User: The target is the DUF4440 domain-containing protein from Pseudoroseomonas aestuarii.

Target sequence: MPRIVGRPRRHGQPAGLCGPHRNTLLYQNMLHPREAPMRDAAARQAMDEVNRIFEEQVVGQGRFEALDQVYTRDALILPPGGEAVQGLEAIRAFWQQAARSLGVTACRLRPFETTILGEMACEVARGEIVTGSATIPIQYVVLWKCGDGGWKWHRDIWNTSA

Starting minibinder sequence: GDEEKRKKFEEMLKKIRERVRELIKRGFSDKKIAASILYFRFWMEYGEPPSPELAKEMLKELEKEVEKVLKER

The two are predicted to dock like this:
Amino acid sequence: MPRIVGRPRRHGQPAGLCGPHRNTLLYQNMLHPREAPMRDAAARQAMDEVNRIFEEQVVGQGRFEALDQVYTRDALILPPGGEAVQGLEAIRAFWQQAARSLGVTACRLRPFETTILGEMACEVARGEIVTGSATIPIQYVVLWKCGDGGWKWHRDIWNTSA
Amino acid sequence: GDEEKRKKFEEMLKKIRERVRELIKRGFSDKKIAASILYFRFWMEYGEPPSPELAKEMLKELEKEVEKVLKER
């Protein structure tokens, strides 16, 4: 089977992609908020669906392949007392291990405040992790990023509630 | 010009700090959580995270706010 080689170099693709067009859209959302509320409502609905996938499919059903719909490929988790977990492969392993070793059977996410700006959002929230022996209250903050696959968790920082 | 950008920057940081202070009052006083909120809000506004130097300064100010709020309780 031959391997196809020799893609031409891409020209015209600026490094950094810092152009007025990208900033203009974000700037227009800040200056003309009439369309921003409609865009924010759609984004919130998409985020609710992602949170539901995590709660129901990943944690509730043990379907860890669904994490591809939850986290960006280069996402990062910072769990309580632990080291950062970087990248979708490591994150999948992290949740698989949590389910097996800690007995996590349910997770409930309760967003408190979500601030949406362009293609990013910051969700501050409470929640619970249900283990075989306890229900553990948590707090978290998630940085959302909207990319090719829609809205996903890009940074997931959480701790048990004091 | 550059003066206008500096003023917008300082006003944005002030707004973010005030929002984080309110969240701390609402029970989000864990330092890791509060620091992350501040860091992410900056990232969203500027399209990139703060430099390490700026992040250290933002964290110092946040720690003062957390201590103040906790003492008021």
């Amino acid at each position: 089977m031959p391997r196809i080689v020799g893609r031409p170099r891409r020209h015209g693709q600026p490094a950094g992609l810092c152009g007025p067009h990208r900033n203009t859209l974000l700037y227009q959302n800040m200056l003309h908020p009439r369309e921003a509320p409609m865009r924010d409502a759609a984004a919130r609905q998409a985020m609710d669906e992602v949170n539901r996938i995590f709660e129901e499919q990943v944690v509730g059903q043990g379907r860890f392949e669904a994490l591809d719909q939850v986290y960006t490929r280069d996402a990062l988790i910072l769990p309580p007392g632990g080291e950062a977990v970087q990248g979708l492969e490591a994150i999948r392993a992290f949740w698989q291990q949590a389910a097996r070793s800690l007995g996590v059977t349910a997770c409930r996410l309760r967003p408190f405040e979500t601030t949406i700006l362009g293609e990013m959002a910051c969700e501050v929230a409470r929640g619970e992790i249900v283990t075989g022996s306890a229900t553990i209250p948590i707090q978290y903050v998630v940085l959302w990023k909207c990319g090719d696959g829609g809205w996903k968790w890009h940074r997931d920082i959480w701790n048990t509630s004091a | 010009g550059d003066e206008e950008k500096r003023k917008k920057f300082e006003e944005m940081l002030k707004k973010i700090r005030e929002r984080v202070r309110e969240l701390i009052k609402r029970g989000f006083s864990d330092k890791k959580i509060a620091a992350s909120i501040l860091y992410f809000r900056f990232w969203m506004e500027y399209g990139e995270p703060p430099s390490p130097e700026l992040a250290k300064e933002m964290l110092k100010e946040l720690e003062k706010e957390v201590e103040k709020v906790l003492k008021e309780r």

Reply: All structures and binding effects here are computed estimates, untested by experiment.

User: Where does the binder's S36->H variant stand relative to the starting design?

Reply: Ahead in predicted binding, so it becomes the baseline. On the binder's second helix, histidine packs against target I157, as serine does. Elsewhere, binder R41 gains a salt bridge to target E113, while binder G27 loses its backbone hydrogen bond to target Q139. The ring may cover I157 better, though the contacts don't settle the cause.

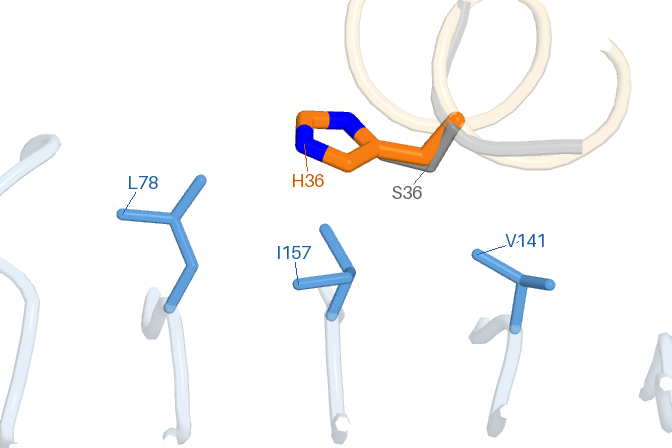
S36->H is shown near target L78, V141 and I157, with the old side chain gray, the new one orange and target residues blue. Each close-up shows one of several predicted models, with close polar atoms joined by dashes; the text follows the consensus of the predictions, so the two can differ.

User: Rate W43->N: helps, hurts, or neutral?

Reply: It hurts predicted binding badly. Tryptophan, on the second helix, lies against target M120, L143, H154 and R155, whereas asparagine finds no lasting contact. A small polar group probably cannot cover this broad patch.

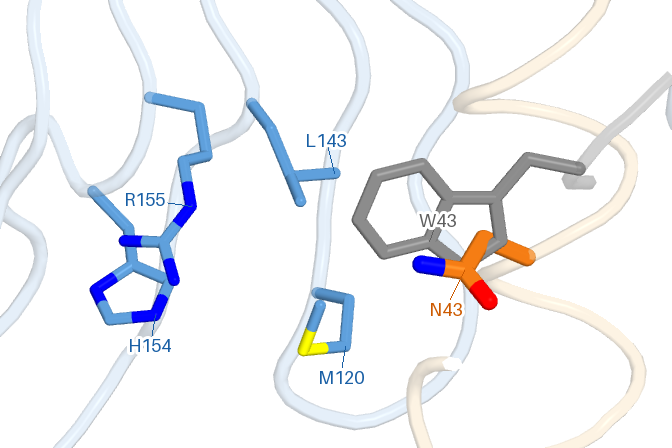
W43->N is shown with target M120, L143, H154 and R155.

User: Were the binder to carry D30->I, how would it fare?

Reply: Likely far worse than the baseline. Aspartate, in the loop between the first two helices, touches and hydrogen-bonds to target N159. Isoleucine's side chain cannot make that bond, which may be why the variant has no reliably modeled placement.

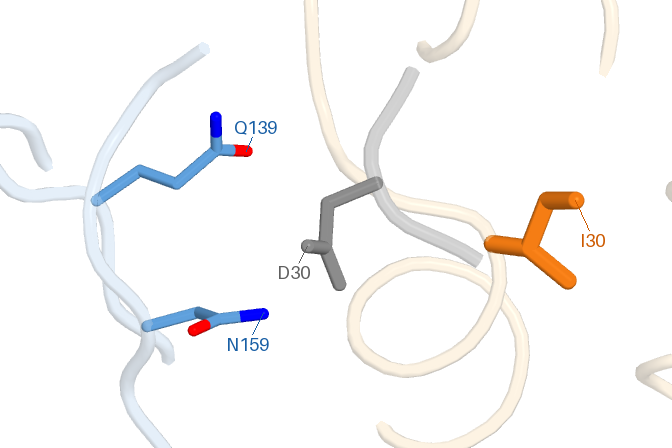
D30->I is overlaid on the earlier pose, near target Q139 and N159.

User: Where does H36->Q stand?

Reply: Behind the baseline in the predictions. Glutamine keeps target I157 and also reaches V141. Binder R19 replaces R41 as a salt-bridge partner of target E113, and binder L23 and G27 regain contacts. These gains don't explain the decline; perhaps a flat ring suits the site better than a flexible amide.

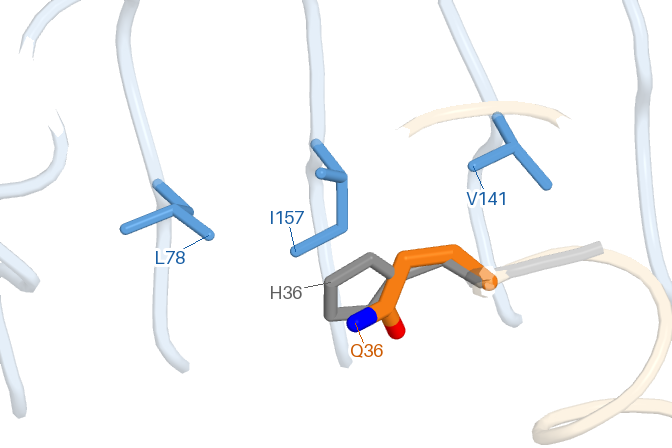
H36->Q is shown with target L78, V141 and I157.

User: Does I33->M help, hurt, or make no difference?

Reply: It is predicted to hurt greatly. Isoleucine, early in the second helix, packs against target Q139, Y140, I157, W158 and N159. Methionine keeps all but N159, while binder D30 stops packing on N159 and binder K32 loses its hydrogen bond to the target's L78 backbone. The longer chain may unsettle its neighbors.

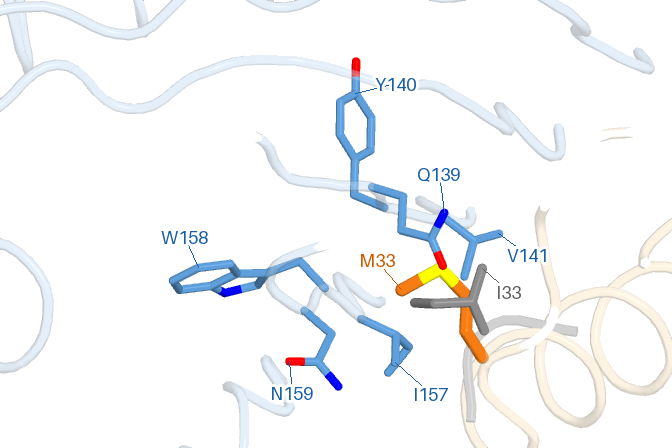
I33->M is shown among target Q139, Y140, V141, I157, W158 and N159.

User: How would the binder fare with R26->W?

Reply: Likely better, and this edit joins H36 in the baseline. On the first helix, arginine packs against target F112, forms a salt bridge with E113 and makes a backbone hydrogen bond to R126. Tryptophan keeps the F112 and R126 interactions and packs against E113, whose salt bridge with binder R41 passes to R19. A broad aromatic face plausibly suits F112, with R19 still pairing the nearby charge.

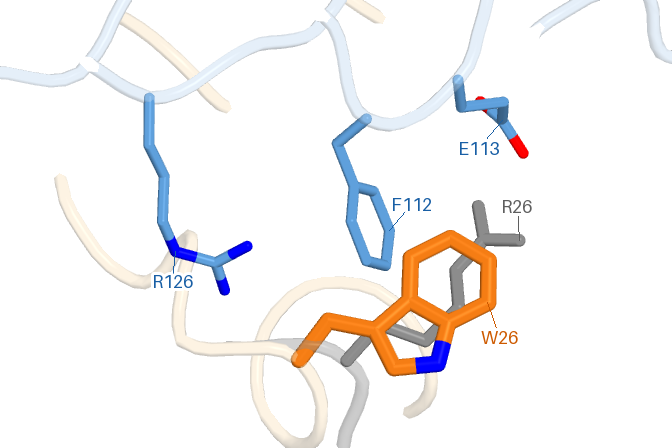
R26->W is shown with target F112, E113 and R126.

User: Where does F28->Y stand against that baseline?

Reply: Far behind, by prediction. The loop's phenylalanine nestles among target F112, V124, A125, R126 and Q139. Tyrosine hydrogen-bonds to the A125 backbone but no longer packs against A125 or R126. Binder W26 also leaves target E113, and binder K32 loses its L78 bond. Accommodating the hydroxyl seems to cost more than its bond returns.

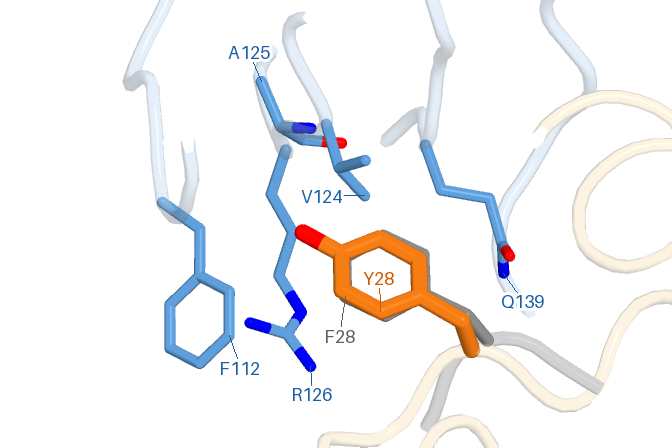
F28->Y is shown with target F112, V124, A125, R126 and Q139.

User: Rate F28->W.

Reply: It hurts severely in the model, which cannot place the binder with confidence. Together with tyrosine, this suggests that phenylalanine's pocket around target V124 has little room for anything larger.

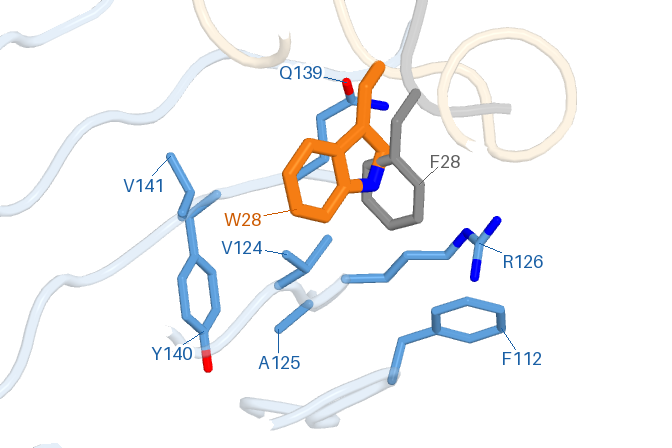
F28->W is overlaid on the earlier pose, near target F112, V124, A125, R126, Q139, Y140 and V141.

User: How would a binder carrying F40->W fare?

Reply: Likely much worse. From the second helix, phenylalanine packs against target C122, V141, L143, R155 and I157. Tryptophan loses C122, and binder K32 loses its hydrogen bonds to the backbone of target L78 and P79. The bigger ring may nudge the helix out of position.

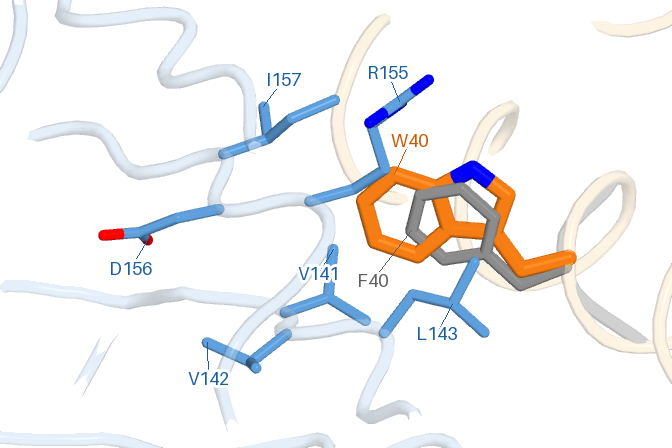
F40->W is shown near target V141, L143, R155 and I157, with the old binder overlaid on the new pose.

User: Where does H36->E stand?

Reply: Far behind in predicted binding, with no dependable pose. Histidine rests against target I157, and a negative charge is probably costly on that hydrophobic surface. That would fit the milder setback with glutamine, which is similar in shape but neutral.

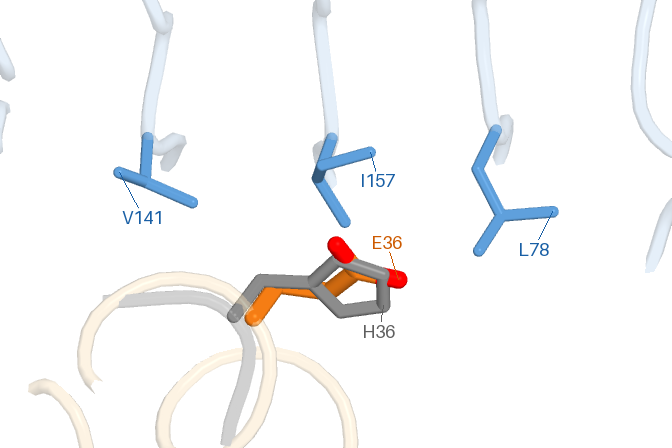
H36->E is overlaid on the earlier pose, near target L78, V141 and I157.

User: Is I33->L helpful, harmful, or neutral?

Reply: Very harmful, according to the predictions. Leucine keeps target Q139 and I157 and trades W158 for Y140 and V141. Meanwhile, binder K32 loses its hydrogen bonds to the backbone of target L78, P79 and W158. As with methionine, hydrophobicity alone seems insufficient: isoleucine's branching may help keep K32 aligned.

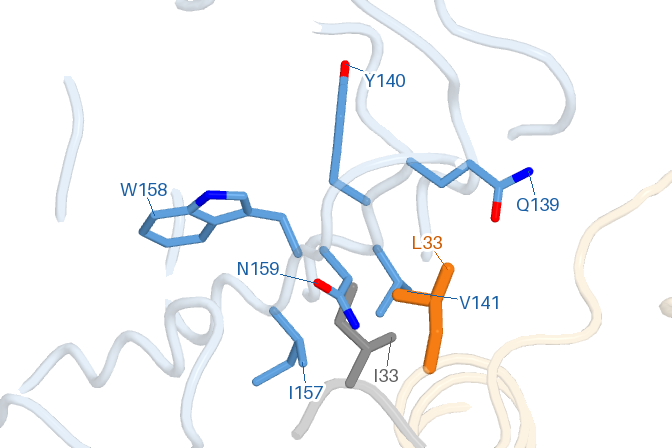
I33->L is shown among target Q139, Y140, V141, I157, W158 and N159.

User: How would the binder do with M44->E?

Reply: Likely far worse, and its placement becomes uncertain. Methionine, late in the second helix, fits among target T115, L117, M120, A121, C122 and L143. Glutamate would presumably bury a charge in this mostly nonpolar pocket.

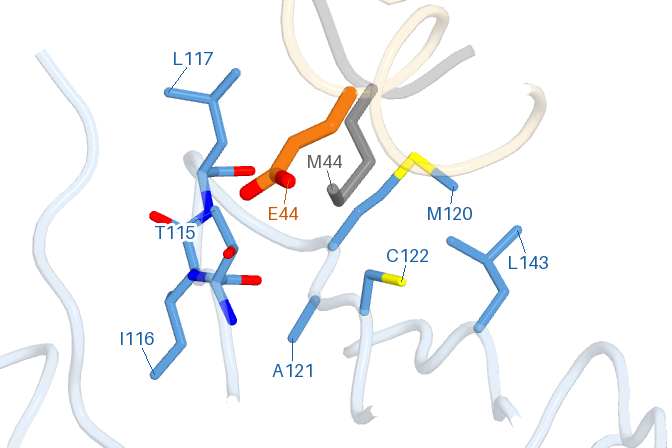
M44->E is overlaid on the earlier pose, near target T115, L117, M120, A121, C122 and L143.

User: Where does M44->N stand?

Reply: Far behind in the predictions, again without a trustworthy pose. Asparagine is uncharged, so charge alone cannot account for both results. The pocket between target L117 and L143 appears to need methionine's hydrophobic reach.

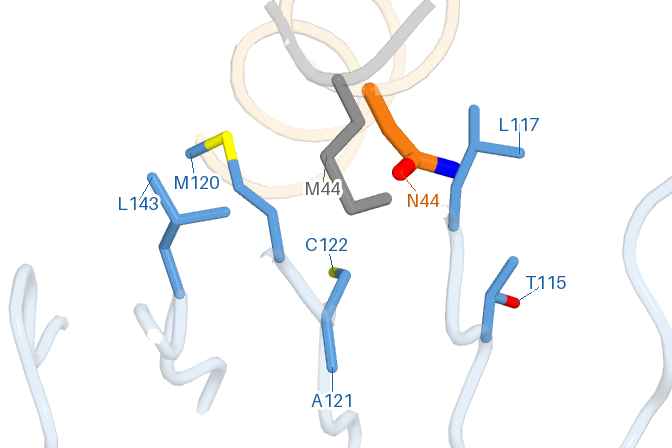
M44->N is overlaid on the earlier pose, near target T115, L117, M120, A121, C122 and L143.

User: Rate W43->H.

Reply: It hurts predicted binding. Histidine keeps target L143 but gives up M120, H154 and R155, while binder K32 picks up target N159. The smaller ring seems to preserve only part of tryptophan's coverage, consistent with a milder loss than asparagine's.

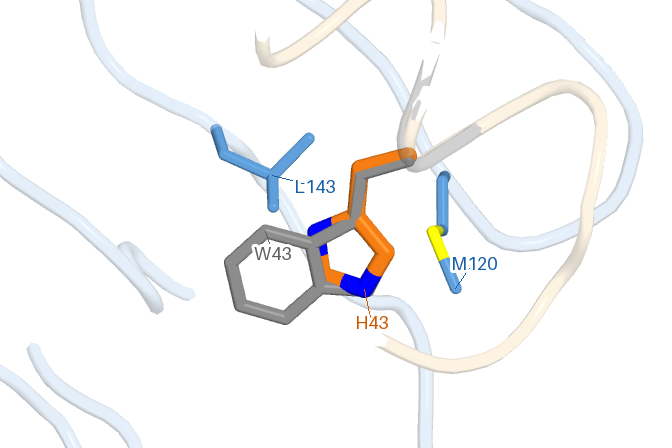
W43->H is shown near target M120 and L143, with the old binder overlaid on the new pose.

User: Were the binder to carry F40->M, how would it fare?

Reply: Likely much worse. Methionine holds target L143 and R155 but loses C122, V141 and I157. Binder K32 loses its bonds to target L78 and W158, and binder R41 replaces R19 at target E113. Since tryptophan also falls short, the site appears to favor phenylalanine's particular size and shape.

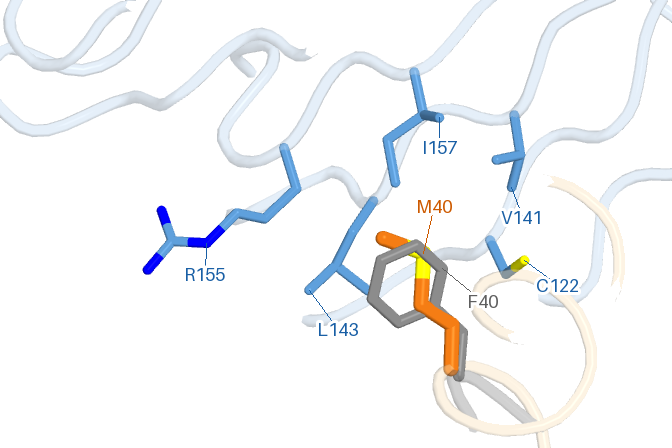
F40->M is shown near target C122, V141, L143, R155 and I157, with the old binder overlaid on the new pose.

User: Where does W43->I stand?

Reply: Behind the baseline in predicted binding. Isoleucine only grazes target L143 and misses the rest of tryptophan's patch, although binder R41 gains a salt bridge to target E113. Breadth evidently matters here as well as hydrophobicity.

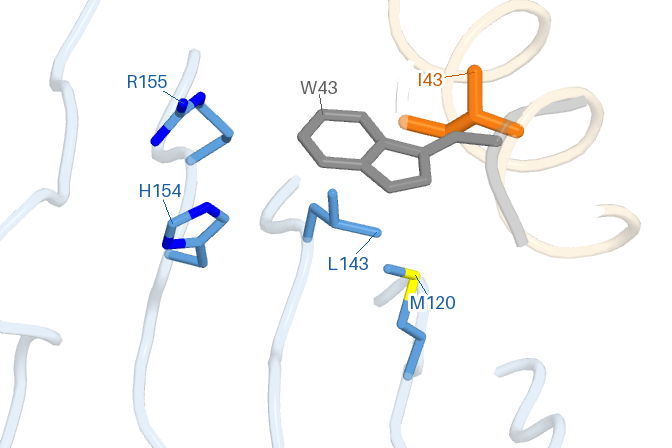
W43->I is shown with target M120, L143, H154 and R155.

User: Does K32->D help, hurt, or leave things level?

Reply: It is predicted to hurt greatly. Lysine, near the start of the second helix, hydrogen-bonds to the backbone of target L78, P79 and W158 and packs against L78 and I157. Aspartate holds no stable contact, the binder shifts, and its W26 leaves target E113. A short, negative side chain probably can neither reach those backbone carbonyls nor donate hydrogen bonds to them.

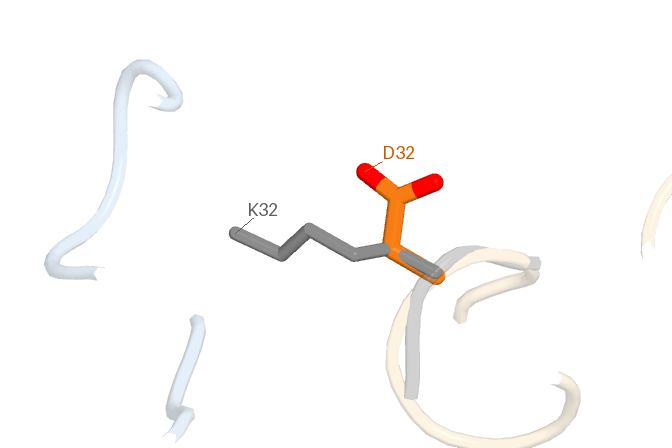
K32->D is shown with the old binder overlaid on the new pose and no target residue close enough to draw.

User: Which design is best overall, and what does this target want?

Reply: The design carrying S36->H and R26->W is predicted to bind better than the start, with a confidently modeled interface.

Final sequence: GDEEKRKKFEEMLKKIRERVRELIKWGFSDKKIAAHILYFRFWMEYGEPPSPELAKEMLKELEKEVEKVLKER

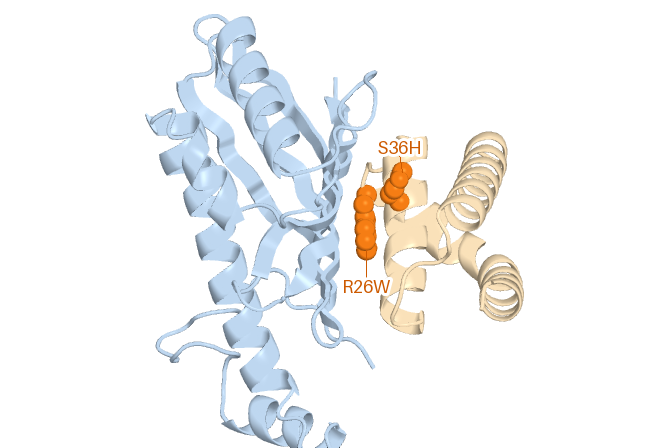
The final complex has the target in pale blue, the binder in pale orange and the changed side chains as orange spheres.

The predictions favor closely fitted hydrophobic side chains against the target's strands: phenylalanine at binder positions 28 and 40, isoleucine at 33, a broad tryptophan at 43 and methionine at 44. They also favor tryptophan at 26 against target F112 and histidine at 36 against target I157.

The favored polar anchors are binder D30, bonded to target N159, and binder K32, reaching the target backbone at L78, P79 and W158. Losing K32's bonds accompanies many of the large predicted setbacks.

The predictions argue against larger rings at 28 or 40, methionine at 40, leucine or methionine at 33, smaller side chains at 43, polar ones at 44, isoleucine at 30, and negative charge at 32 or 36.